# Nanobody design against a Marinomonas OmpA family protein

A loop tyrosine stands out on this face of the target, an OmpA family protein from Marinomonas. The rest of the site includes a glutamine-rich helix bearing aspartates and a neighbouring β-strand. The binder is a 112-residue nanobody, and numbering is sequential along each chain. All structures and outcomes here are model predictions, untested by experiment.

Target sequence: MTLQGCPEESNSLLSMDMQILFKPNSYRVSPRFYGKIQQLADFLRSHPDTKVRIEGHTDNRGSAADNQQLSQDRAQAISDILIDKFKIASHRVTAIGYGDSQPVASNETPEGQMKNRRVVAEVLSNQTRQLKKWTIYSVDQDIQ

Starting nanobody: EVQLVESGGGLVQAGGSLRLSCVASGIISSKDPMAWYRQPPGNERDWVATIVNGQTAYADSVKGRFTVSRDNAKNTLYLQMNSLEPEDTATYYCWDGKRRIWGQGTLVTVSS

Computed backbone of the complex, before any changes:
Amino acid sequence: MTLQGCPEESNSLLSMDMQILFKPNSYRVSPRFYGKIQQLADFLRSHPDTKVRIEGHTDNRGSAADNQQLSQDRAQAISDILIDKFKIASHRVTAIGYGDSQPVASNETPEGQMKNRRVVAEVLSNQTRQLKKWTIYSVDQDIQ
Amino acid sequence: EVQLVESGGGLVQAGGSLRLSCVASGIISSKDPMAWYRQPPGNERDWVATIVNGQTAYADSVKGRFTVSRDNAKNTLYLQMNSLEPEDTATYYCWDGKRRIWGQGTLVTVSS
């Protein structure tokens, strides 16, 4: 039996759970969440050969175009904080909104909708190093 | 102020190809997201593709058939559409994510 690794592995995604809350229809990131974004920034600094894709997602309520715009704005807000506040080089950070086109759970239940309302940080490397994926949840303010 | 003007739409047979262009009247930066959306007749606008920092993303329904690209020297965003199907019939819109503005749209009709 052998546990030998391949000399080159395909890029793989890892995730860390980051919970950053957004008010409904808002893309403002409260400063109370900057510590969580700093954890992502610290990882990127420690691994200078990596890039991050910040992915925004919504549930299926509202129009698809509005959801796409909102998800893009939320992803961009986190990207801007990484670049402007934490000084990550802009070519290393990409923000892409998917709106409601990429559900991970049923949109027919409140629980599934909550799982779909998320922002995900995917860290990619060109080498065989460990990759991290941060899931960043958004909560529309339809809860008390 | 910056405007986006789409062109390249038209009537095409199923299985055919079209290339759409979106020309910006001002400078666009590769770090800012640009995207294509489409609105099928009688339906809401759907996301098609995004490009930012040389990275692209596609809706599942077009992945492998459509390619988004940009030419920064010409301030132009492109959408190459191959293997067109009747369900691709829609008005296609360009979107500038930094300025949050839309183009006027260009109609694509795919006949069976």

At the start, the binder's CDR2 lies along the target's strand around T94 and I96, while CDR3 and several framework residues meet the helix. Each candidate is built on the current lead and compared with it. Substitutions always refer to the binder.

## 1. K98R and R100K

In CDR3, K98 has no steady contact, while R100 forms a salt bridge with target D73 and hydrogen-bonds and packs with target Y27. Together, the substitutions move predicted binding upward, and both are kept.

R98 forms a salt bridge with target D80, and K100 holds D73 but gives up Y27. Engaging both aspartates may explain the gain, though neither substitution is tried alone.

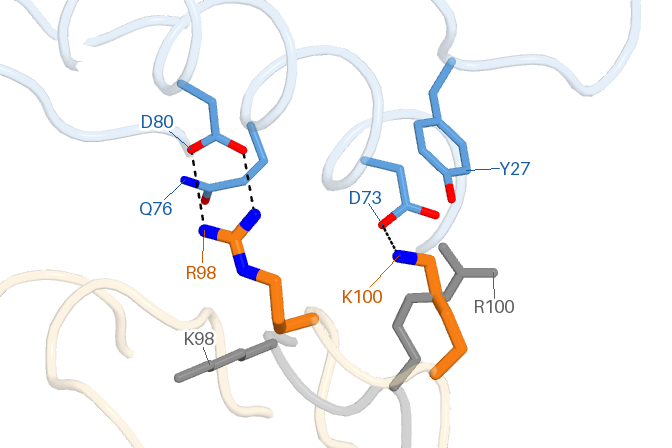
K98R and R100K near target Y27, D73, Q76 and D80, with old side chains gray, new ones orange and target residues blue. Only one of the repeated predictions is pictured each time, with dashes for its possible hydrogen bonds; the text counts only contacts that most of the models share.

## 2. G97R

G97 in CDR3 only grazes target D73. G97R is expected to lower affinity sharply, so the lead is unchanged.

The candidate has no reliable modelled placement. A nearby aspartate is apparently not enough to make arginine suitable, but there are no contacts to show why.

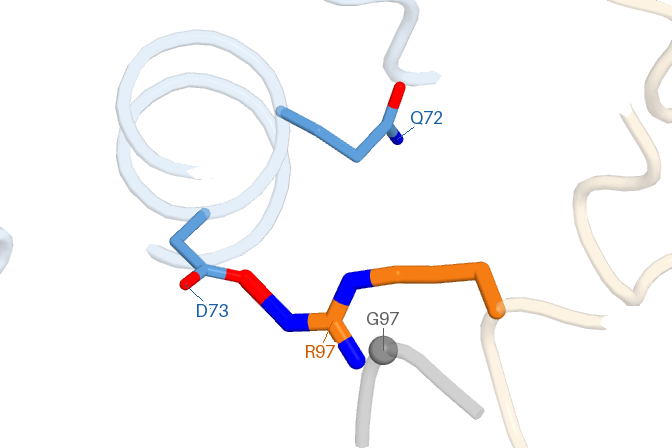
G97R near target Q72 and D73.

## 3. T50I and V52Y

In CDR2, T50 brushes target Q68 and Q72, and V52 rests against target I96. This candidate is predicted to be on par with the current lead, which stays.

I50 takes over the I96 contact. Y52 lies against target T94 and A95, hydrogen-bonding to S79 and, through its backbone, to T94. Binder Q55 loses its own bond to T94, so gains and losses may cancel.

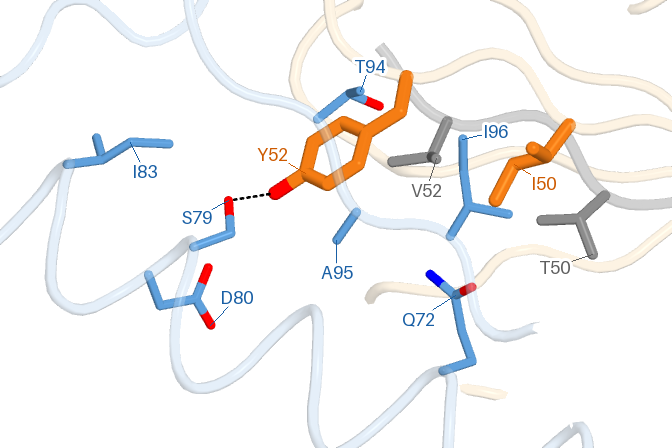
T50I and V52Y near target Q72, S79, T94, A95 and I96.

## 4. R98W

R98 in CDR3 forms the salt bridge with target D80. With tryptophan here, predicted binding falls steeply, and the substitution is dropped.

No dependable pose emerges. The likely cost is the lost charge pair, which a bulky neutral ring cannot replace.

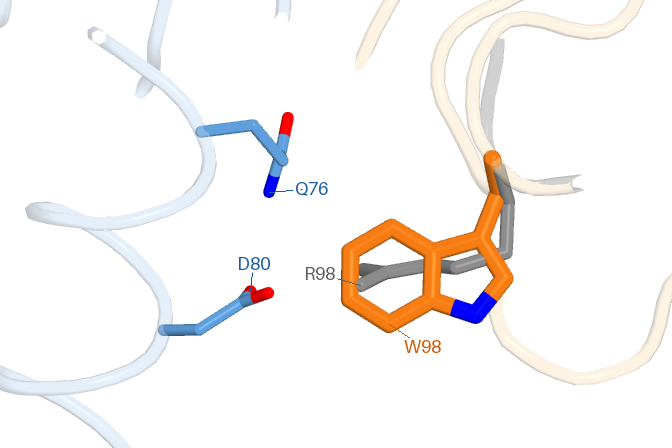
R98W near target Q76 and D80, with the variant laid onto the earlier design's pose.

## 5. Q55M

Q55 in CDR2 hydrogen-bonds to target R53 and T94 and lies against T94. Q55M is expected to lower affinity and is not kept.

Methionine touches target R53, T94 and L124 but cannot reproduce the amide's hydrogen bonds. This part of the strand appears to value a polar partner over extra hydrophobic contact.

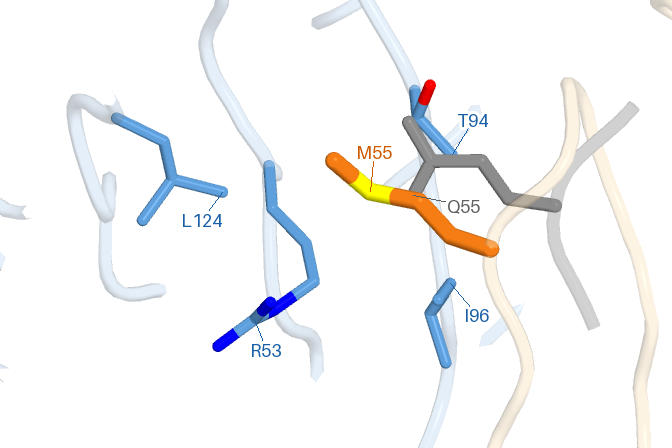
Q55M near target R53, T94, I96 and L124.

## 6. P33R and Q55I

P33 in CDR1 sits against target Q72, and Q55 in CDR2 bonds to target R53 and T94. The pair likely makes a far poorer binder than the current lead and is set aside.

The model cannot place it with confidence. Isoleucine removes the amide and arginine may crowd the helix, but the two effects cannot be separated.

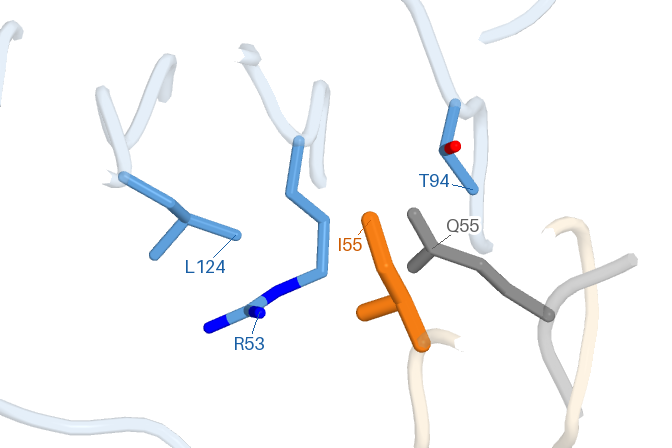
Q55I near target R53, T94 and L124.

## 7. V52A

V52 in CDR2 contacts target I96. Shortening it to alanine shifts predicted binding upward, giving a new lead.

A52 only skims target T94 and A95, while binder W95 gains contact with target Q72. Removing valine's branch may let the surfaces settle together. Size alone is an unlikely explanation, since tyrosine is tolerated here alongside T50I.

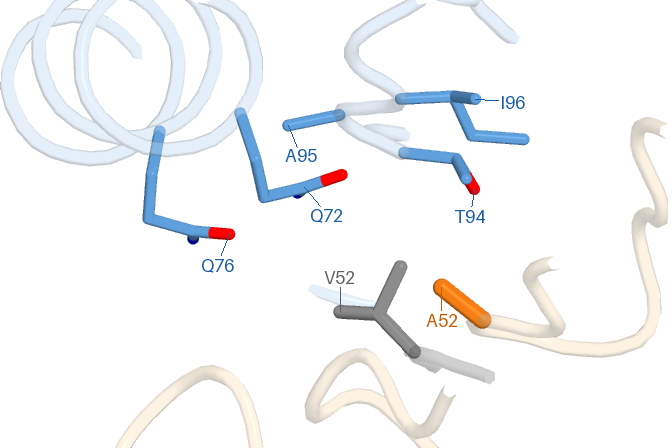
V52A near target Q72, T94, A95 and I96.

## 8. P33Y and Q55K

P33 in CDR1 touches target Q72, and Q55 in CDR2 hydrogen-bonds to target T94. The substitutions are expected to lower affinity greatly, and neither is kept.

Y33 bonds to target Q68 and lies against Q72 and I96, while K55 brings a positive charge close to target R53. Binder Y37 loses its hydrogen bond to Q68, and binder N53 its bond to the target's V93 backbone. Charge repulsion and displacement by the ring could both contribute.

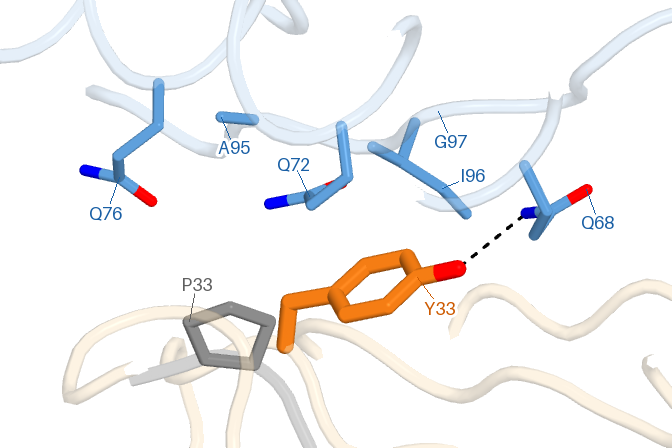
P33Y near target Q68, Q72 and I96.

## 9. K31R and P33A

In CDR1, K31 lies against target S90 and H91, and P33 against target Q72. This candidate is likely a better binder than the current lead and replaces it.

R31 forms a salt bridge with target D80 and contacts I83 and S90, while A33 makes only light contact with Q72. The added charge pair or the loss of proline's rigid ring could help, and this comparison cannot divide the credit.

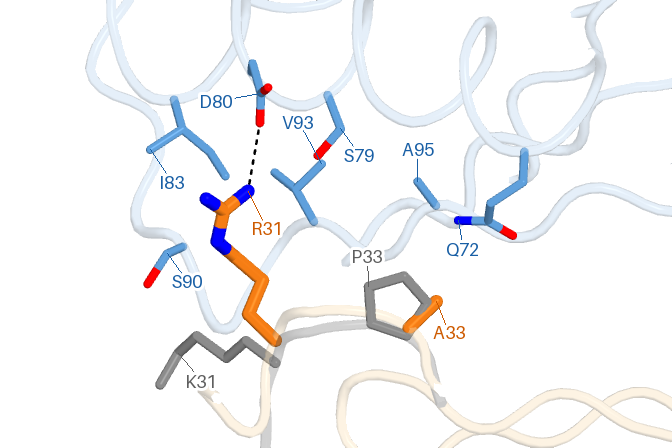
K31R and P33A near target Q72, D80, I83 and S90.

## 10. Q55R and G97R

Q55 in CDR2 bonds to target T94, and G97 in CDR3 grazes target D73 and Q76. The predicted direction for binding is steeply downward, so the lead stands.

R97 forms a salt bridge with D73 and lies along target Q72 and Q76. R55 touches T94 without a hydrogen bond, and binder N53 loses its hold on T94 too. The new bridge seems unable to offset a loosened strand contact, though either substitution could be responsible.

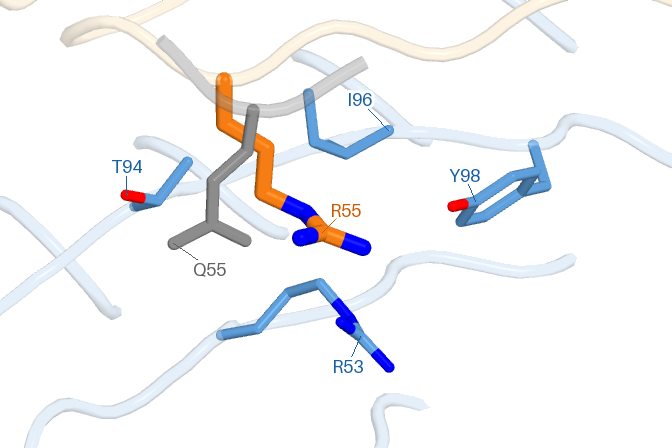
Q55R near target R53, T94, I96 and Y98.

## 11. A52I

A52 in CDR2 lightly touches target T94 and A95. A52I is expected to lower affinity by a large margin and is not adopted.

Isoleucine packs against target A95 and I96, so the contacts do not explain the loss. Like valine, it branches at the β-carbon, whereas alanine and tyrosine do not. Bulk close to the backbone may fit poorly against the strand.

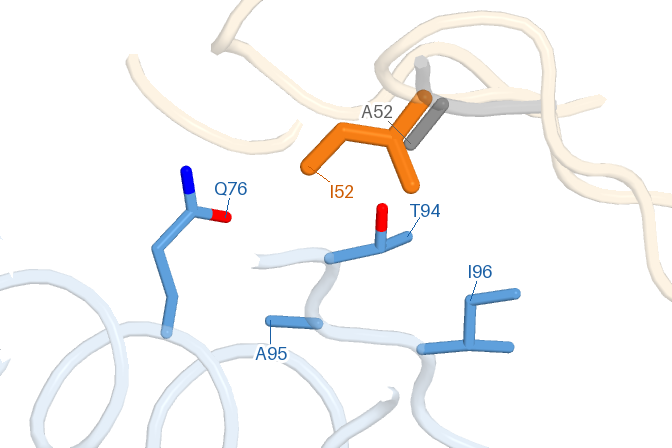
A52I near target Q76, T94, A95 and I96.

## 12. Q55V and R98S

Q55 in CDR2 bonds to target T94, while R98 in CDR3 lies along target Q76 and pairs with D80. The candidate is likely a much poorer binder than the current lead and is discarded.

V55 contacts target T94 and I96 without a hydrogen bond, and S98 finds no steady partner. Losing polar anchors on both strand and helix probably accounts for the drop.

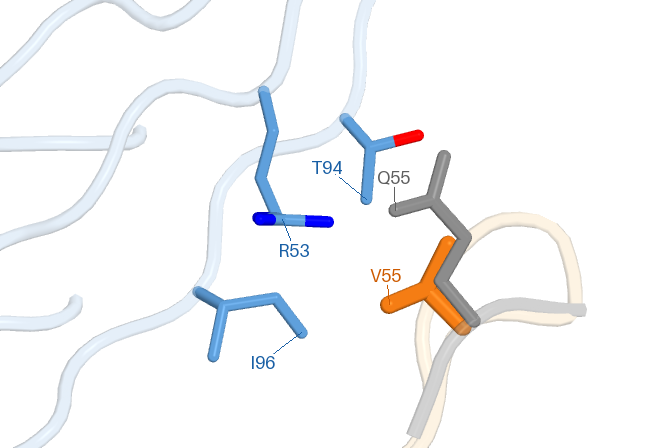
Q55V near target R53, T94 and I96.

## 13. R98F

R98 in CDR3 contacts target Q76 and forms a salt bridge with D80. Phenylalanine sends predicted binding far downward, and arginine stays.

F98 makes no lasting contact with the target. Together with the tryptophan result, this suggests that the position needs reach and positive charge, even with binder R31 also paired to D80.

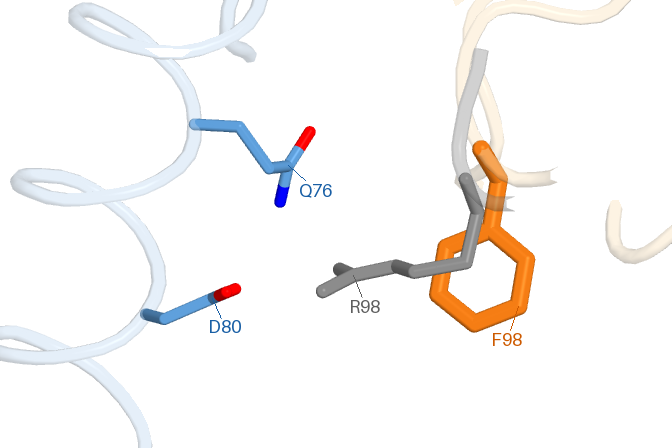
R98F near target Q76 and D80.

## 14. A33S and G97R

A33 in CDR1 brushes target Q72, and G97 in CDR3 brushes target D73 and Q76. The pair is expected to lower affinity and is not carried forward.

S33 sits against Q72. R97 contacts Q72 and Q76 and bridges to D73, but binder R98 loses both Q76 and its salt bridge with D80. The new arginine may disturb its neighbour, although serine's share is unknown.

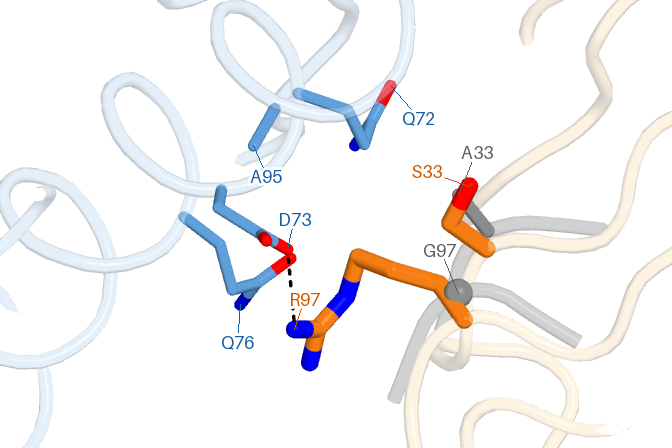
A33S and G97R near target Q72, D73 and Q76.

## 15. G97Y

G97 in CDR3 has only glancing contact with target D73 and Q76. G97Y is likely a better binder than the current lead and takes its place.

The ring lies against target Q69 and Q72, and the binder's R98 salt bridge is retained. Glutamine side chains offer flat amides and methylene groups for a ring to rest on. Unlike arginine, tyrosine covers this surface without adding charge beside binder R98 and K100, which may be why it suits.

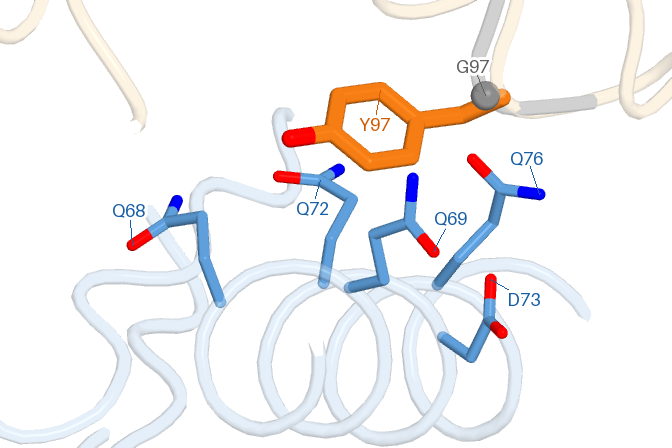
G97Y near target Q69, Q72, D73 and Q76.

## 16. R31Q

R31 in CDR1 pairs with target D80 and touches I83. With glutamine, predicted binding shows no clear movement, and the lead keeps arginine.

Q31 hydrogen-bonds to target S79 instead. The R31 salt bridge thus seems replaceable, perhaps because binder R98 already serves D80.

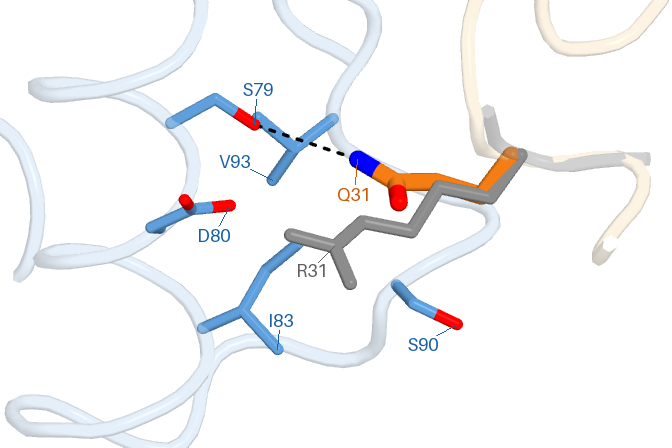
R31Q near target S79, D80 and I83.

## 17. Y97F

Y97 in CDR3 rests against target Q69 and Q72. Y97F is expected to leave affinity intact, and tyrosine is retained.

F97 contacts the same glutamines. The benefit at this position therefore probably comes from the ring, with little owed to the hydroxyl.

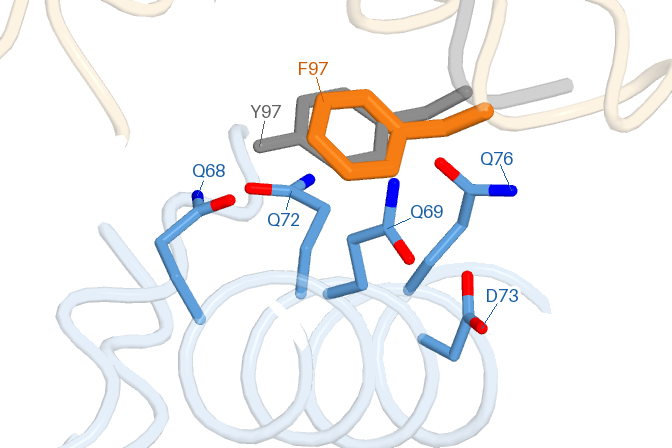
Y97F near target Q68, Q69 and Q72.

## The final design

The best design overall is candidate 15, which carries K31R, P33A, V52A, G97Y, K98R and R100K. It is predicted to bind far better than the starting nanobody, with a confidently modelled interface.

Final sequence: EVQLVESGGGLVQAGGSLRLSCVASGIISSRDAMAWYRQPPGNERDWVATIANGQTAYADSVKGRFTVSRDNAKNTLYLQMNSLEPEDTATYYCWDYRRKIWGQGTLVTVSS

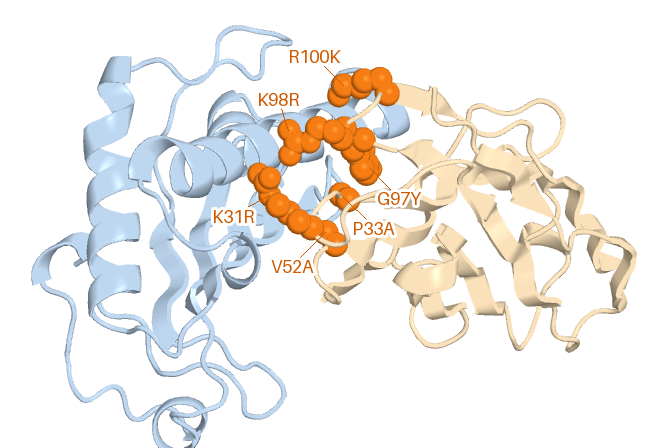
The whole final complex, with the target pale blue, the binder pale orange and the side chains that differ from the start as orange spheres.

## What this target wants from a binder

Along the helix, the predictions favor positive charges opposite the aspartates and aromatic rings over the glutamines. Binder R98 pairs with target D80, and every candidate that replaces this arginine fares much worse. Binder K100 meets target D73. Tyrosine or phenylalanine at binder position 97 covers target Q69 and Q72, alongside binder Y37 and W47 on Q68 and W95 on Q69. Binder position 31 accepts arginine or glutamine.

Along the strand, the predictions favor neutral hydrogen-bonding side chains. Binder Q55 and N53 both bond to target T94, and the asparagine also holds the target's backbone at S90 and V93. Alanine is the best residue tried at binder position 52, and binder A57 rests against target Y98.

The predictions argue against arginine at binder position 97, β-branched residues at 52, and aromatic residues at 98. Hydrophobic or positively charged replacements for binder Q55 also fare poorly, though only methionine is tried alone. Keeping binder position 33 small looks prudent, but that evidence comes entirely from paired substitutions.